# Fitting an antibody to a charged helical surface

The site on this sigma factor-like helix-turn-helix DNA-binding protein from Veillonella poses a mixed chemical problem. Lysines and arginines lie among glutamates and aromatic rings, so a binder must accommodate both signs of charge while covering nonpolar surface.

Target sequence: MDKDKALAEDIRRICHDIVKDVAGTVAKRKVNYYKSTERRLYAYSTLKVNIENYKKDLEDIKVESFERSKDFVTFMSNSGTKMQTDIETLREAKTLEIKRKMHIDECEIKEVDRALDAIANEEYKDIIRLYYFESKPQEEIAKLLHCVETTVWRQRKRLVDKLAIILYGADAVK

Starting antibody Fv: VH: EVQLLESGGGLVQPGGSLRLSCAASGFTVSEVDMNWVRQAPGKGLEWVSSIWGYSGVTYYADSVKGRFTISRDNSKNTLYLQMNSLRAEDTAVYYCAGDLDDDYDYVWGQGTTVTVSS VL: DIQMTQSPSSLSASVGDRVTITCRSSQRIYDYLNWYQQKPGKAPKLLIFVADNLQSGVPSRFRGSGSETDFTLTISGLQPEDSATYYCQQDGGPRLTFGGGTKVEIK

Backbone model:
């Protein structure tokens, strides 16, 4: 009857917990919005890998359930049917936990993507990818973009300050 | 109430392996940035490795990259450092440290000693 | 990596003196610099974070200043318990680095 409602409430609770966790982390006294934004940019590539790993984990649980349903019916007839029901409960809990982790990472990726879209027309937008996602030193970035290191540093600061305002709102305005 | 306790140090031969543990109490290891910092006898502090809070992203000093692995076990609320291919220059006191998420509240363990000699 | 050059490597001063320790980074790191105090046989203790913010419980005689590449820790009115080694540590990127340390001794 209300499995869809229960799932919807779980998803709503998970999204609420994500917002609360981010707000708690960012809203601490003496928040440095520039540094917080840099950390989210540094983490971005790893979160994308996490998403792919979560998808694989969910597929592995689905394969495990199919293979085990037959084996456990045979084993459970010797020791009782309750064990099969307990296994299905454990599988559901594992699936929900993985989905919860995946939603946390997906929400973060979506927020960073939205912020990156807001700077998509910037002349020096590629500094963000080159510096934070590809870990290139500023002297190499300067060569790639045909400018000097001071330009790379100044533009990176400006772009991250802009991203901070997009991610954190008016509180990030210096 | 917030505490970090390192363990697993000892004497090991060059090329050997050792796993350090850092048991945390009073906070959740997976919610904060955790670090390993070492100090060779009579020398300064050297950052070794970090694992970032919720994201789990890891970073390593060049001197240990490829040989050391930072990890955590959330069910045990414990941080680990797996050290392989140990060298004499890895001899140090190893500290774990956590950057708690309120007001830059930093917590350090007391350290565990690793000695690498033949 | 961002290199941190700390000076002096050691100093001797009297109780009541004003002590100044400097730290220079090889790259601009804004104000992402921390200062630690370490006494023999003890773990480091955070004193100053984000260049000039005093950690809770740290006496007001400690003051941090500077930005970008040049940072200073000042102890005004040195006390006997301030005998320790002080480290700067940059936090401007994912790969942290410490300065070489400054040993402060009481005459």
């Amino acid at each position: 009857m209300d499995k869809d409602k229960a799932l919807a409430e779980d998803i709503r609770r998970i999204c609420h917990d994500i917002v609360k966790d981010v707000a708690g982390t960012v809203a601490k006294r003496k928040v440095n919005y520039y540094k917080s934004t840099e950390r989210r940019l540094y983490a971005y590539s790893t979160l994308k890998v996490n998403i792919e790993n979560y998808k694989k984990d969910l597929e592995d649980i689905k394969v495990e359930s199919f293979e085990r349903s037959k084996d456990f019916v045979t084993f459970m007839s010797n020791s009782g049917t309750k064990m099969q029901t307990d296994i299905e409960t454990l599988r559901e809990a594992k699936t929900l936990e993985i989905k919860r982790k995946m939603h946390i990472d997906e929400c973060e990726i979506k927020e960073v993507d939205r912020a990156l879209d807001a700077i998509a027309n910037e002349e020096y937008k590629d500094i963000i990818r080159l510096y934070y996602f590809e870990s290139k030193p500023q002297e190499e970035i300067a060569k790639l973009l045909h400018c000097v290191e001071t330009t790379v540093w100044r533009q990176r600061k400006r772009l991250v300050d802009k991203l901070a305002i997009i991610l954190y709102g008016a509180d990030a305005v210096k | 109430e917030v505490q970090l306790l390192e363990s697993g140090g000892g004497l090991v031969q060059p090329g050997g392996s050792l796993r350090l543990s850092c048991a945390a109490s009073g906070f959740t290891v997976s919610e904060v940035d955790m670090n390993w910092v070492r100090q060779a006898p009579g020398k300064g502090l050297e950052w070794v490795s970090s694992i970032w809070g919720y994201s789990g992203v890891t970073y390593y000093a060049d001197s240990v990259k490829g040989r050391f692995t930072i990890s955590r076990d959330n069910s045990k609320n414990t941080l680990y450092l797996q050290m392989n291919s140990l060298r004499a220059e890895d001899t140090a006191v190893y500290y774990c440290a956590g950057d708690l998420d309120d007001d830059y509240d930093y917590v350090w363990g007391q350290g565990t000693t690793v000695t690498v000699s033949s | 990596d961002i290199q941190m050059t700390q000076s002096p490597s050691s100093l001797s001063a009297s109780v009541g003196d004003r002590v100044t320790i400097t730290c220079r980074s090889s790259q601009r790191i804004y104000d992402y610099l921390n200062w630690y105090q370490q006494k023999p046989g003890k773990a480091p203790k955070l004193l100053i974070f984000v260049a000039d913010n005093l950690q809770s419980g740290v006496p007001s005689r400690f003051r941090g200043s500077g930005s970008e590449t040049d940072f200073t820790l000042t102890i005004s009115g040195l006390q006997p318990e301030d005998s320790a080694t002080y480290y700067c540590q940059q936090d401007g990127g994912p790969r942290l680095t410490f300065g070489g340390g400054t040993k402060v001794e009481i005459k």

All effects on binding are estimated from computed structures, and none has been tested by experiment. Binder residues are marked HC (heavy chain) or LC (light chain), and unmarked residues belong to the target. Numbering is sequential along each chain. Every step modifies the best design so far, called the parent sequence.

## The heavy-chain loops and CDR-L1

Step 1 puts arginine in place of HC Tyr54 in CDR-H2 and isoleucine in place of HC Asp101 in CDR-H3. The predicted effect is positive, and both swaps are kept. The starting antibody cannot be placed reliably on the target, so there are no earlier contacts to compare. HC Arg54 forms salt bridges with Glu108 and Glu111, which may offset the cost of lying against the similarly charged Arg40. HC Ile101 only grazes Asn32, but the swaps' contributions cannot be separated.

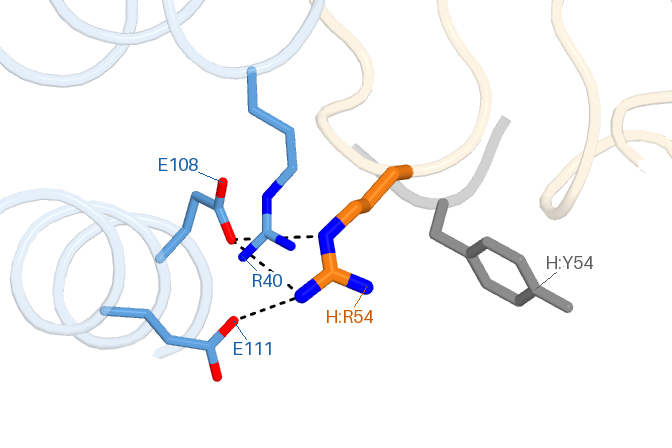
Arginine (orange) in place of HC Tyr54 (gray) near target Arg40, Glu108 and Glu111 (blue), with the earlier binder overlaid on the new pose. Each close-up shows one of several predicted models, with close polar atoms joined by dashes; the discussion ignores those that don't recur across predictions.

Step 2 introduces tryptophan in place of HC Tyr59 in CDR-H2 and proline in place of LC Tyr30 in CDR-L1. The calculation strongly favors the pair, and both enter the parent sequence. HC Tyr59 only skims the target, whereas the broader indole rests against Tyr42. The proline keeps contact with Tyr34 but gives up the tyrosine's interactions with Trp153, Arg156 and Lys157. Nearby, LC Gln27 gains a hydrogen bond to Gln138, and LC Arg28 to Thr150. These gains together may outweigh the losses.

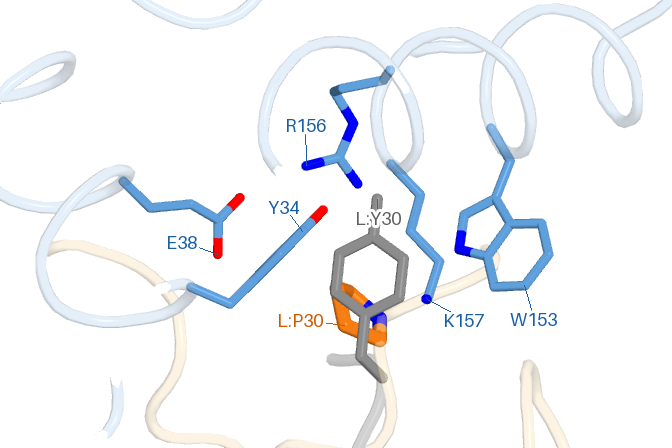
Proline in place of LC Tyr30, with target Tyr34, Glu38, Trp153, Arg156 and Lys157.

Step 3 tries isoleucine in place of HC Tyr104 in CDR-H3 and leucine in place of LC Asp91 in CDR-L3. The combination is predicted to be harmless but no improvement, so the parent sequence stands. The isoleucine meets Lys28 instead of Lys30 and Asn32, and the leucine cannot keep the aspartate's salt bridge to Lys35. As the antibody shifts, HC Asp103 pairs with Lys35, perhaps compensating.

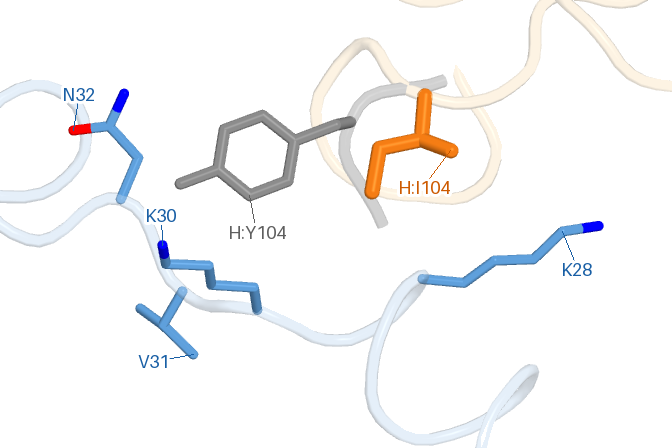
Isoleucine in place of HC Tyr104, with target Lys28, Lys30, Val31 and Asn32.

Step 4, valine in place of LC Pro30, is predicted to be helpful and is carried forward. Valine retains the contact with Tyr34 and also reaches Lys157, suggesting that a small branched side chain suits the space between the ring and the lysine's hydrocarbon stem. LC Arg28 gains a salt bridge and a backbone hydrogen bond to Glu149, although LC Gln27 loses its bond to Gln138.

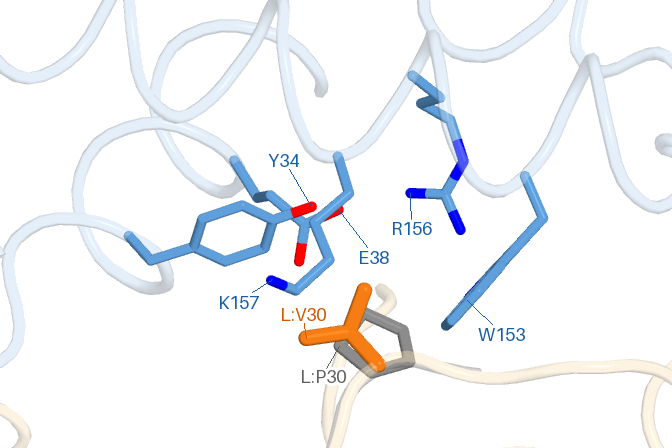
Valine in place of LC Pro30, among target residues including Tyr34 and Lys157.

## Around target Asn32, Lys35 and Arg39

Step 5 puts glutamine in place of HC Tyr104. The predicted effect is negative, and tyrosine stays. Its ring lies against Asn32, whereas glutamine finds no lasting partner, and the salt bridge from HC Asp102 to Arg29 disappears. The ring may help hold this stretch of CDR-H3 against the target's loop.

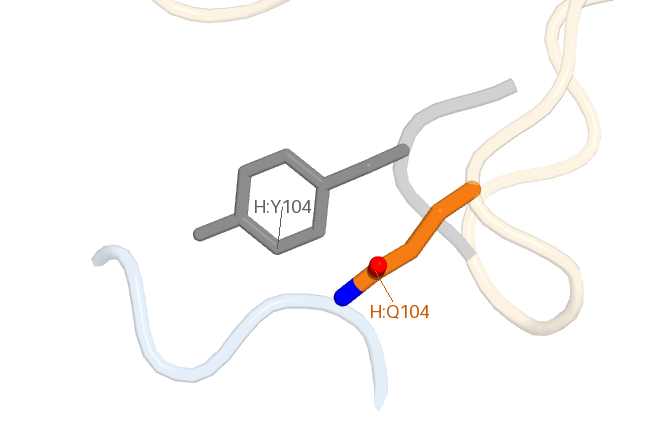
Glutamine in place of HC Tyr104, with the earlier binder overlaid and no target residue near enough to draw.

Step 6 combines glutamate in place of HC Trp52 in CDR-H2 with threonine in place of LC Gln27 in CDR-L1. This pair is strongly disfavored by the calculation and is dropped. Tryptophan covers Arg39 and Tyr42, while glutamate touches only Arg39 and forms no salt bridge despite its opposite charge. LC position 27 makes only glancing contact either way, though neighboring LC Arg28 and LC Val30 lose interactions. Lost aromatic packing is a plausible cause, but it is not isolated.

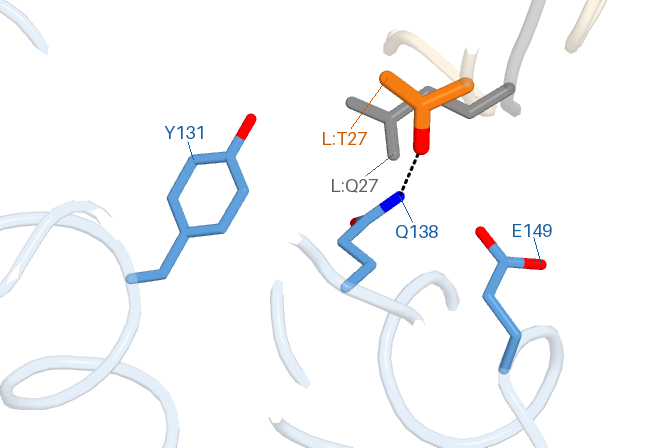
Threonine in place of LC Gln27, with target Tyr131, Gln138 and Glu149.

Step 7 brings glutamine in place of HC Ile101 and arginine in place of LC Tyr32 in CDR-L1. Together they are predicted to be harmful, and neither is kept. Isoleucine sits against Lys35, and tyrosine against Tyr34 and Lys35 with a hydrogen bond to Asn32. Both replacements merely brush the target, and HC Asp99 loses its salt bridge to Arg39. These flexible polar side chains may cover the lysine's stem less well.

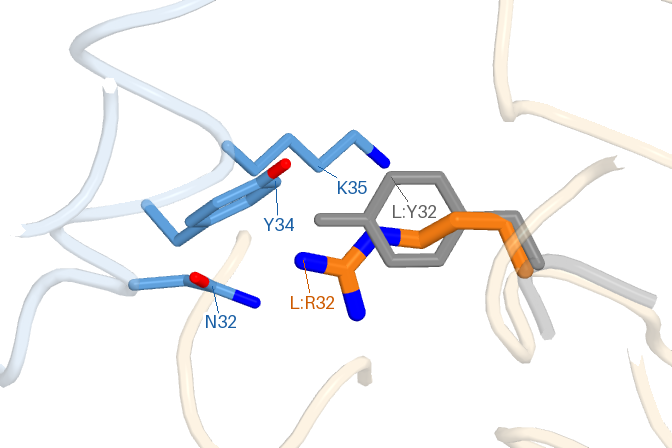
Arginine in place of LC Tyr32 near target Asn32, Tyr34 and Lys35, with the earlier binder overlaid.

Step 8 has isoleucine in place of HC Arg54 and serine in place of LC Ile29 in CDR-L1. The calculation disfavors them, leaving the parent sequence unchanged. Isoleucine has neither the charge to pair with Glu108 nor, apparently, the reach to meet Arg40. The backbone hydrogen bond from LC position 29 to Trp153 also goes. Serine has the same backbone groups, so this loss suggests a change in how the loop sits.

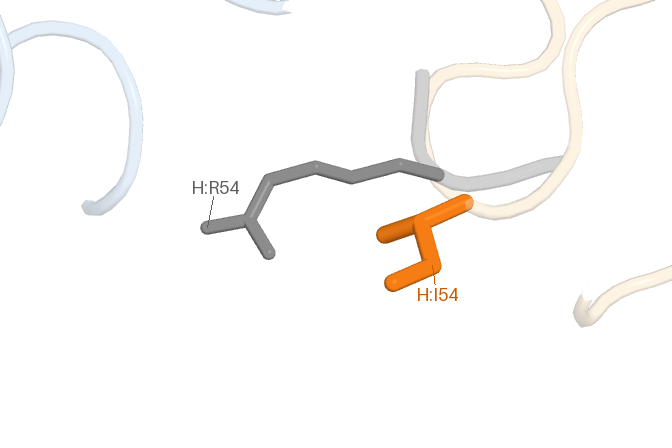
Isoleucine in place of HC Arg54, with the earlier binder overlaid and no target residue within drawing range.

Step 9 sets tryptophan in place of HC Asp102 and tyrosine in place of HC Asp103, both in CDR-H3. The predicted effect is about neutral, so the aspartates remain. Tryptophan trades a salt bridge with Arg29 for nonpolar contact with Val31, possibly an even exchange. HC position 103 stays at the fringe of the interface with either side chain.

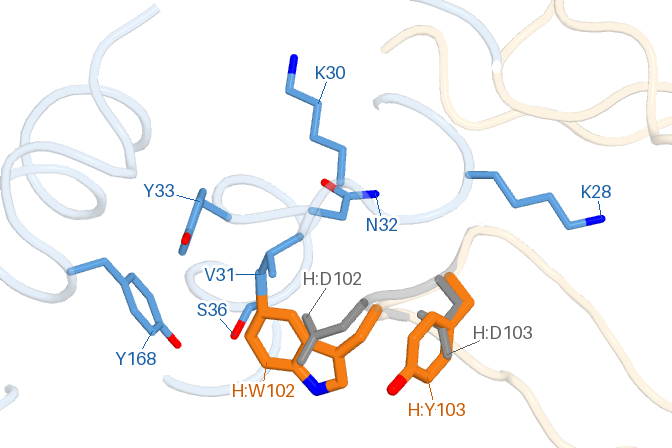
Tryptophan and tyrosine in place of HC Asp102 and HC Asp103, with target residues including Lys28, Lys30 and Val31.

## The light-chain loops and their CDR-H3 neighbors

Step 10 puts glycine in place of LC Val30 and arginine in place of LC Tyr32. The predicted effect is strongly negative, and both are discarded. Glycine has no side chain to lay against Tyr34 and Lys157. Arginine loses the tyrosine's contacts with Asn32 and Tyr34 and brings positive charge beside Lys35. The antibody shifts, and LC Arg28 loses its backbone hydrogen bonds. Missing packing and charge repulsion probably both contribute.

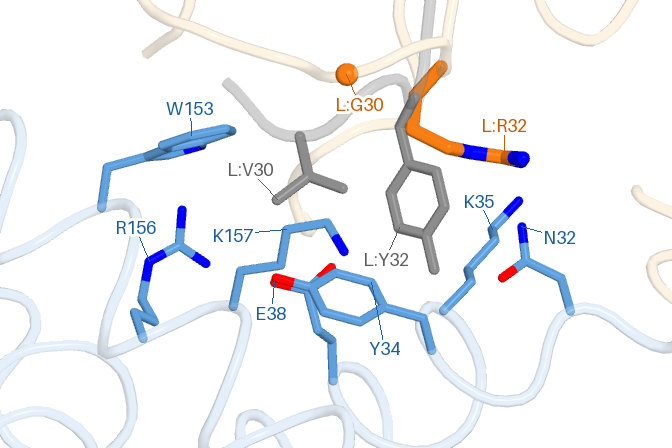
Glycine in place of LC Val30 and arginine in place of LC Tyr32, with target residues including Tyr34, Lys35 and Lys157.

Step 11 alters CDR-L3, with arginine in place of LC Gly92 and isoleucine in place of LC Pro94. The pair is predicted to be very harmful and is not adopted. Where glycine hardly meets the target, arginine contacts Tyr34 and pairs with Glu38, but it also approaches the positive Arg156. Isoleucine touches Tyr42 just as proline does. Elsewhere, LC Arg28 loses its backbone bonds and HC Asp102 its salt bridge, so the new contacts may come at the expense of the wider fit.

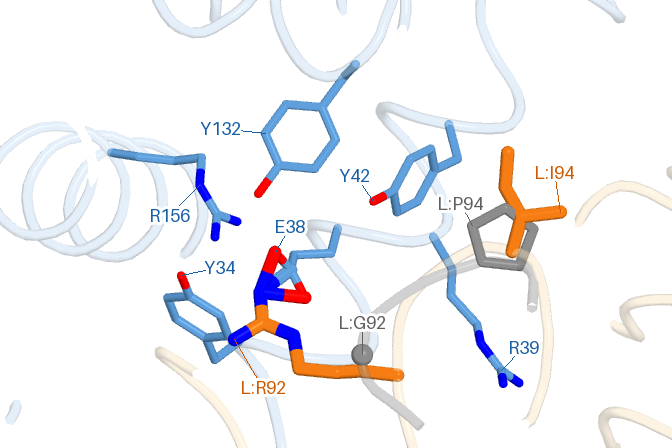
Arginine in place of LC Gly92 and isoleucine in place of LC Pro94, with target residues including Glu38, Tyr42 and Arg156.

Step 12 uses histidine in place of HC Asp99 in CDR-H3 and asparagine in place of LC Tyr32. This design is disfavored by the calculation and set aside. Aspartate forms salt bridges with Lys35 and Arg39, which a mostly neutral histidine cannot replace. The short asparagine only grazes Lys35, giving up the tyrosine's packing and hydrogen bond. The binder also moves, separating HC Arg54 from Glu108.

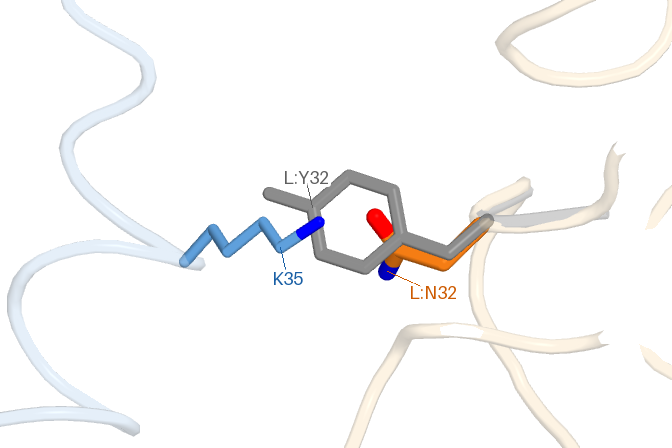
Asparagine in place of LC Tyr32 near target Lys35, with the earlier binder overlaid.

Step 13 places isoleucine in place of LC Gly93 and threonine in place of LC Pro94, both in CDR-L3. The predicted effect is negative, so the parent sequence is retained. Glycine's backbone hydrogen bond to Arg39 gives way to side-chain packing across Lys35, Glu38, Arg39 and Tyr42, while threonine preserves proline's contact with Tyr42. The added bulk may be what displaces the antibody, which loses heavy-chain salt bridges to Glu108 and Arg39.

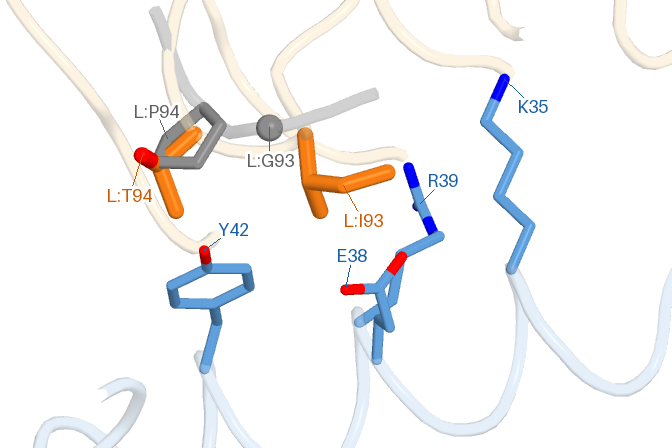
Isoleucine in place of LC Gly93 and threonine in place of LC Pro94 near target Lys35, Glu38, Arg39 and Tyr42, with the earlier binder overlaid.

Step 14, serine in place of LC Arg28 in CDR-L1, is strongly disfavored by the calculation and is not kept. Arginine lies along Glu149, Thr150 and Trp153, pairs with the glutamate and hydrogen-bonds to the threonine, while its backbone bonds to Gln138 and Glu149. Serine retains only the contact with Trp153. The pose changes and even HC Arg54 loses its partners, suggesting that LC Arg28 anchors the whole arrangement.

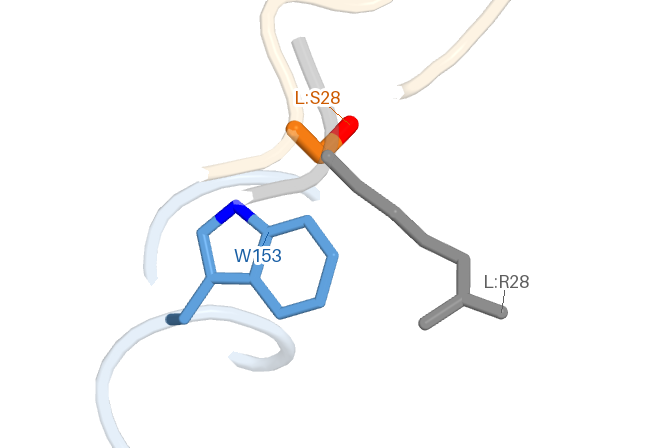
Serine in place of LC Arg28 near target Trp153, with the earlier binder overlaid.

## Along the target helix from Tyr34 to Tyr42

Step 15 puts glutamate in place of LC Tyr32. The swap is predicted to be helpful and joins the parent sequence. Glutamate still touches Tyr34, but it loses the tyrosine's contacts with Asn32 and Lys35 and sits near the negative Glu38. LC Gln27 gains a hydrogen bond to Tyr131, while HC Asp102 loses its salt bridge to Arg29. These contacts do not readily explain the gain, though longer-range attraction to the basic helix may play a part.

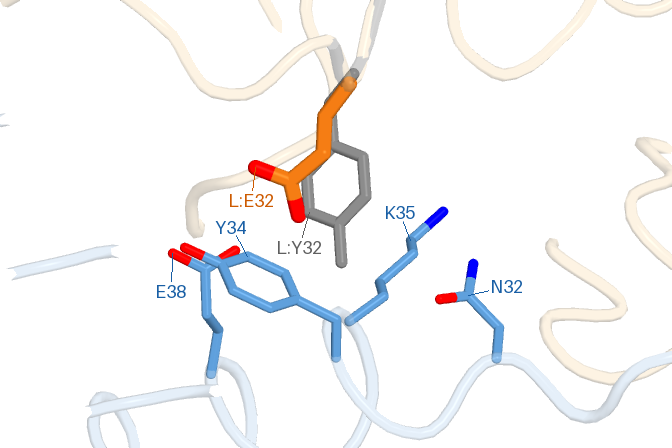
Glutamate in place of LC Tyr32, with target Asn32, Tyr34, Lys35 and Glu38.

Step 16 pairs glutamine in place of HC Trp59 with tryptophan in place of HC Tyr106 in CDR-H3. The calculation is essentially indifferent, and neither is carried forward. Glutamine loses contact with Tyr42, and either ring at HC position 106 only skims Lys35. Heavy-chain contacts with Arg39 are lost as light-chain contacts with Asn32 and Lys35 appear, which may balance out.

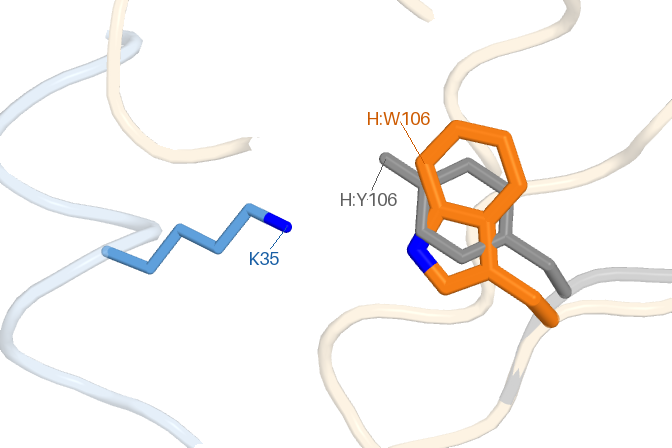
Tryptophan in place of HC Tyr106, with target Lys35.

Step 17 introduces glutamine in place of LC Ile29 and glutamate in place of LC Asp91. The predicted effect is negative, and both are dropped. Glutamine keeps the backbone bond to Trp153 and adds packing against it, while the longer acid pairs with Arg39 as well as Lys35. These local gains do not account for the result. The cost may lie elsewhere, since LC Gln27 loses its hydrogen bonds to Tyr131 and Gln138, and HC Asp102 leaves Val31.

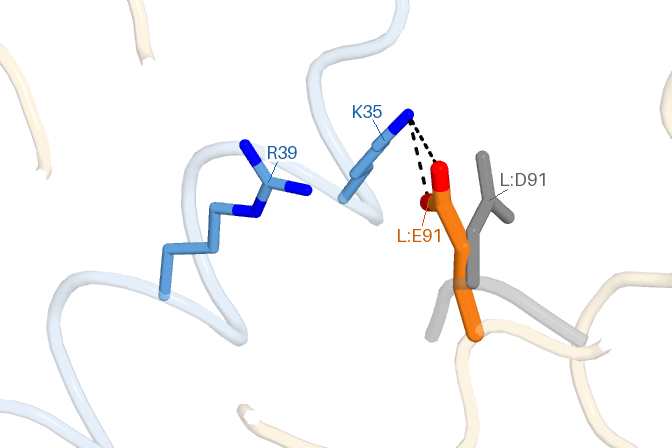
Glutamate in place of LC Asp91, with target Lys35 and Arg39.

## The interface as a whole

The best design is the one from step 15, which the calculation strongly favors over the start. Its new residues are HC Arg54, HC Trp59, HC Ile101, LC Val30 and LC Glu32, and its interface is modeled with confidence.

Final sequence: VH: EVQLLESGGGLVQPGGSLRLSCAASGFTVSEVDMNWVRQAPGKGLEWVSSIWGRSGVTWYADSVKGRFTISRDNSKNTLYLQMNSLRAEDTAVYYCAGDLIDDYDYVWGQGTTVTVSS VL: DIQMTQSPSSLSASVGDRVTITCRSSQRIVDELNWYQQKPGKAPKLLIFVADNLQSGVPSRFRGSGSETDFTLTISGLQPEDSATYYCQQDGGPRLTFGGGTKVEIK

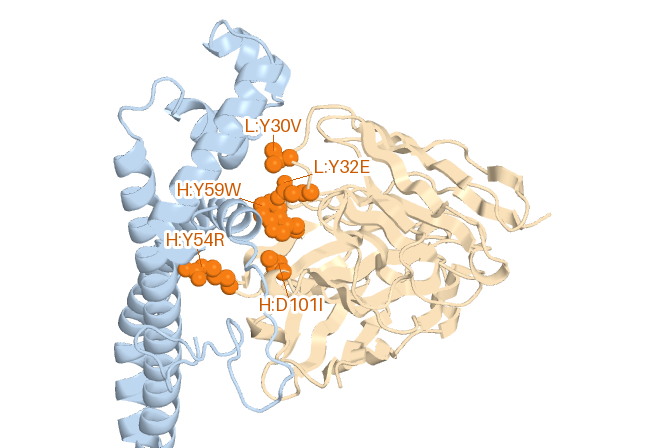
The final complex, with the target pale blue, the binder pale orange and side chains that differ from the start as orange spheres.

In the light chain, the predictions favor a long, positive side chain at position 28 against Glu149, Thr150 and Trp153. They also favor a small branched hydrophobe at LC position 30, between Tyr34 and Lys157, and glutamate at LC position 32. In the heavy chain, tyrosine is preferred to glutamine at position 104, beside Lys30 and Asn32. Each of these preferences rests on a single swap.

Paired swaps give less direct support for an aromatic at HC position 52 over Arg39 and Tyr42, and for arginine at HC position 54 facing Glu108. They likewise suggest an acid at HC position 99 and a hydrophobe at HC position 101 beside Lys35 and Arg39. HC positions 59, 102, 103 and 106 appear more tolerant.

The predictions argue against shortening LC Arg28 and, from combined swaps, against glycine at LC position 30, arginine at LC position 32, or bulky replacements for LC Gly92 and LC Gly93. Extra local contacts tend to be disfavored when they come with a poorer fit of CDR-L1 or the loss of the heavy chain's central salt bridges.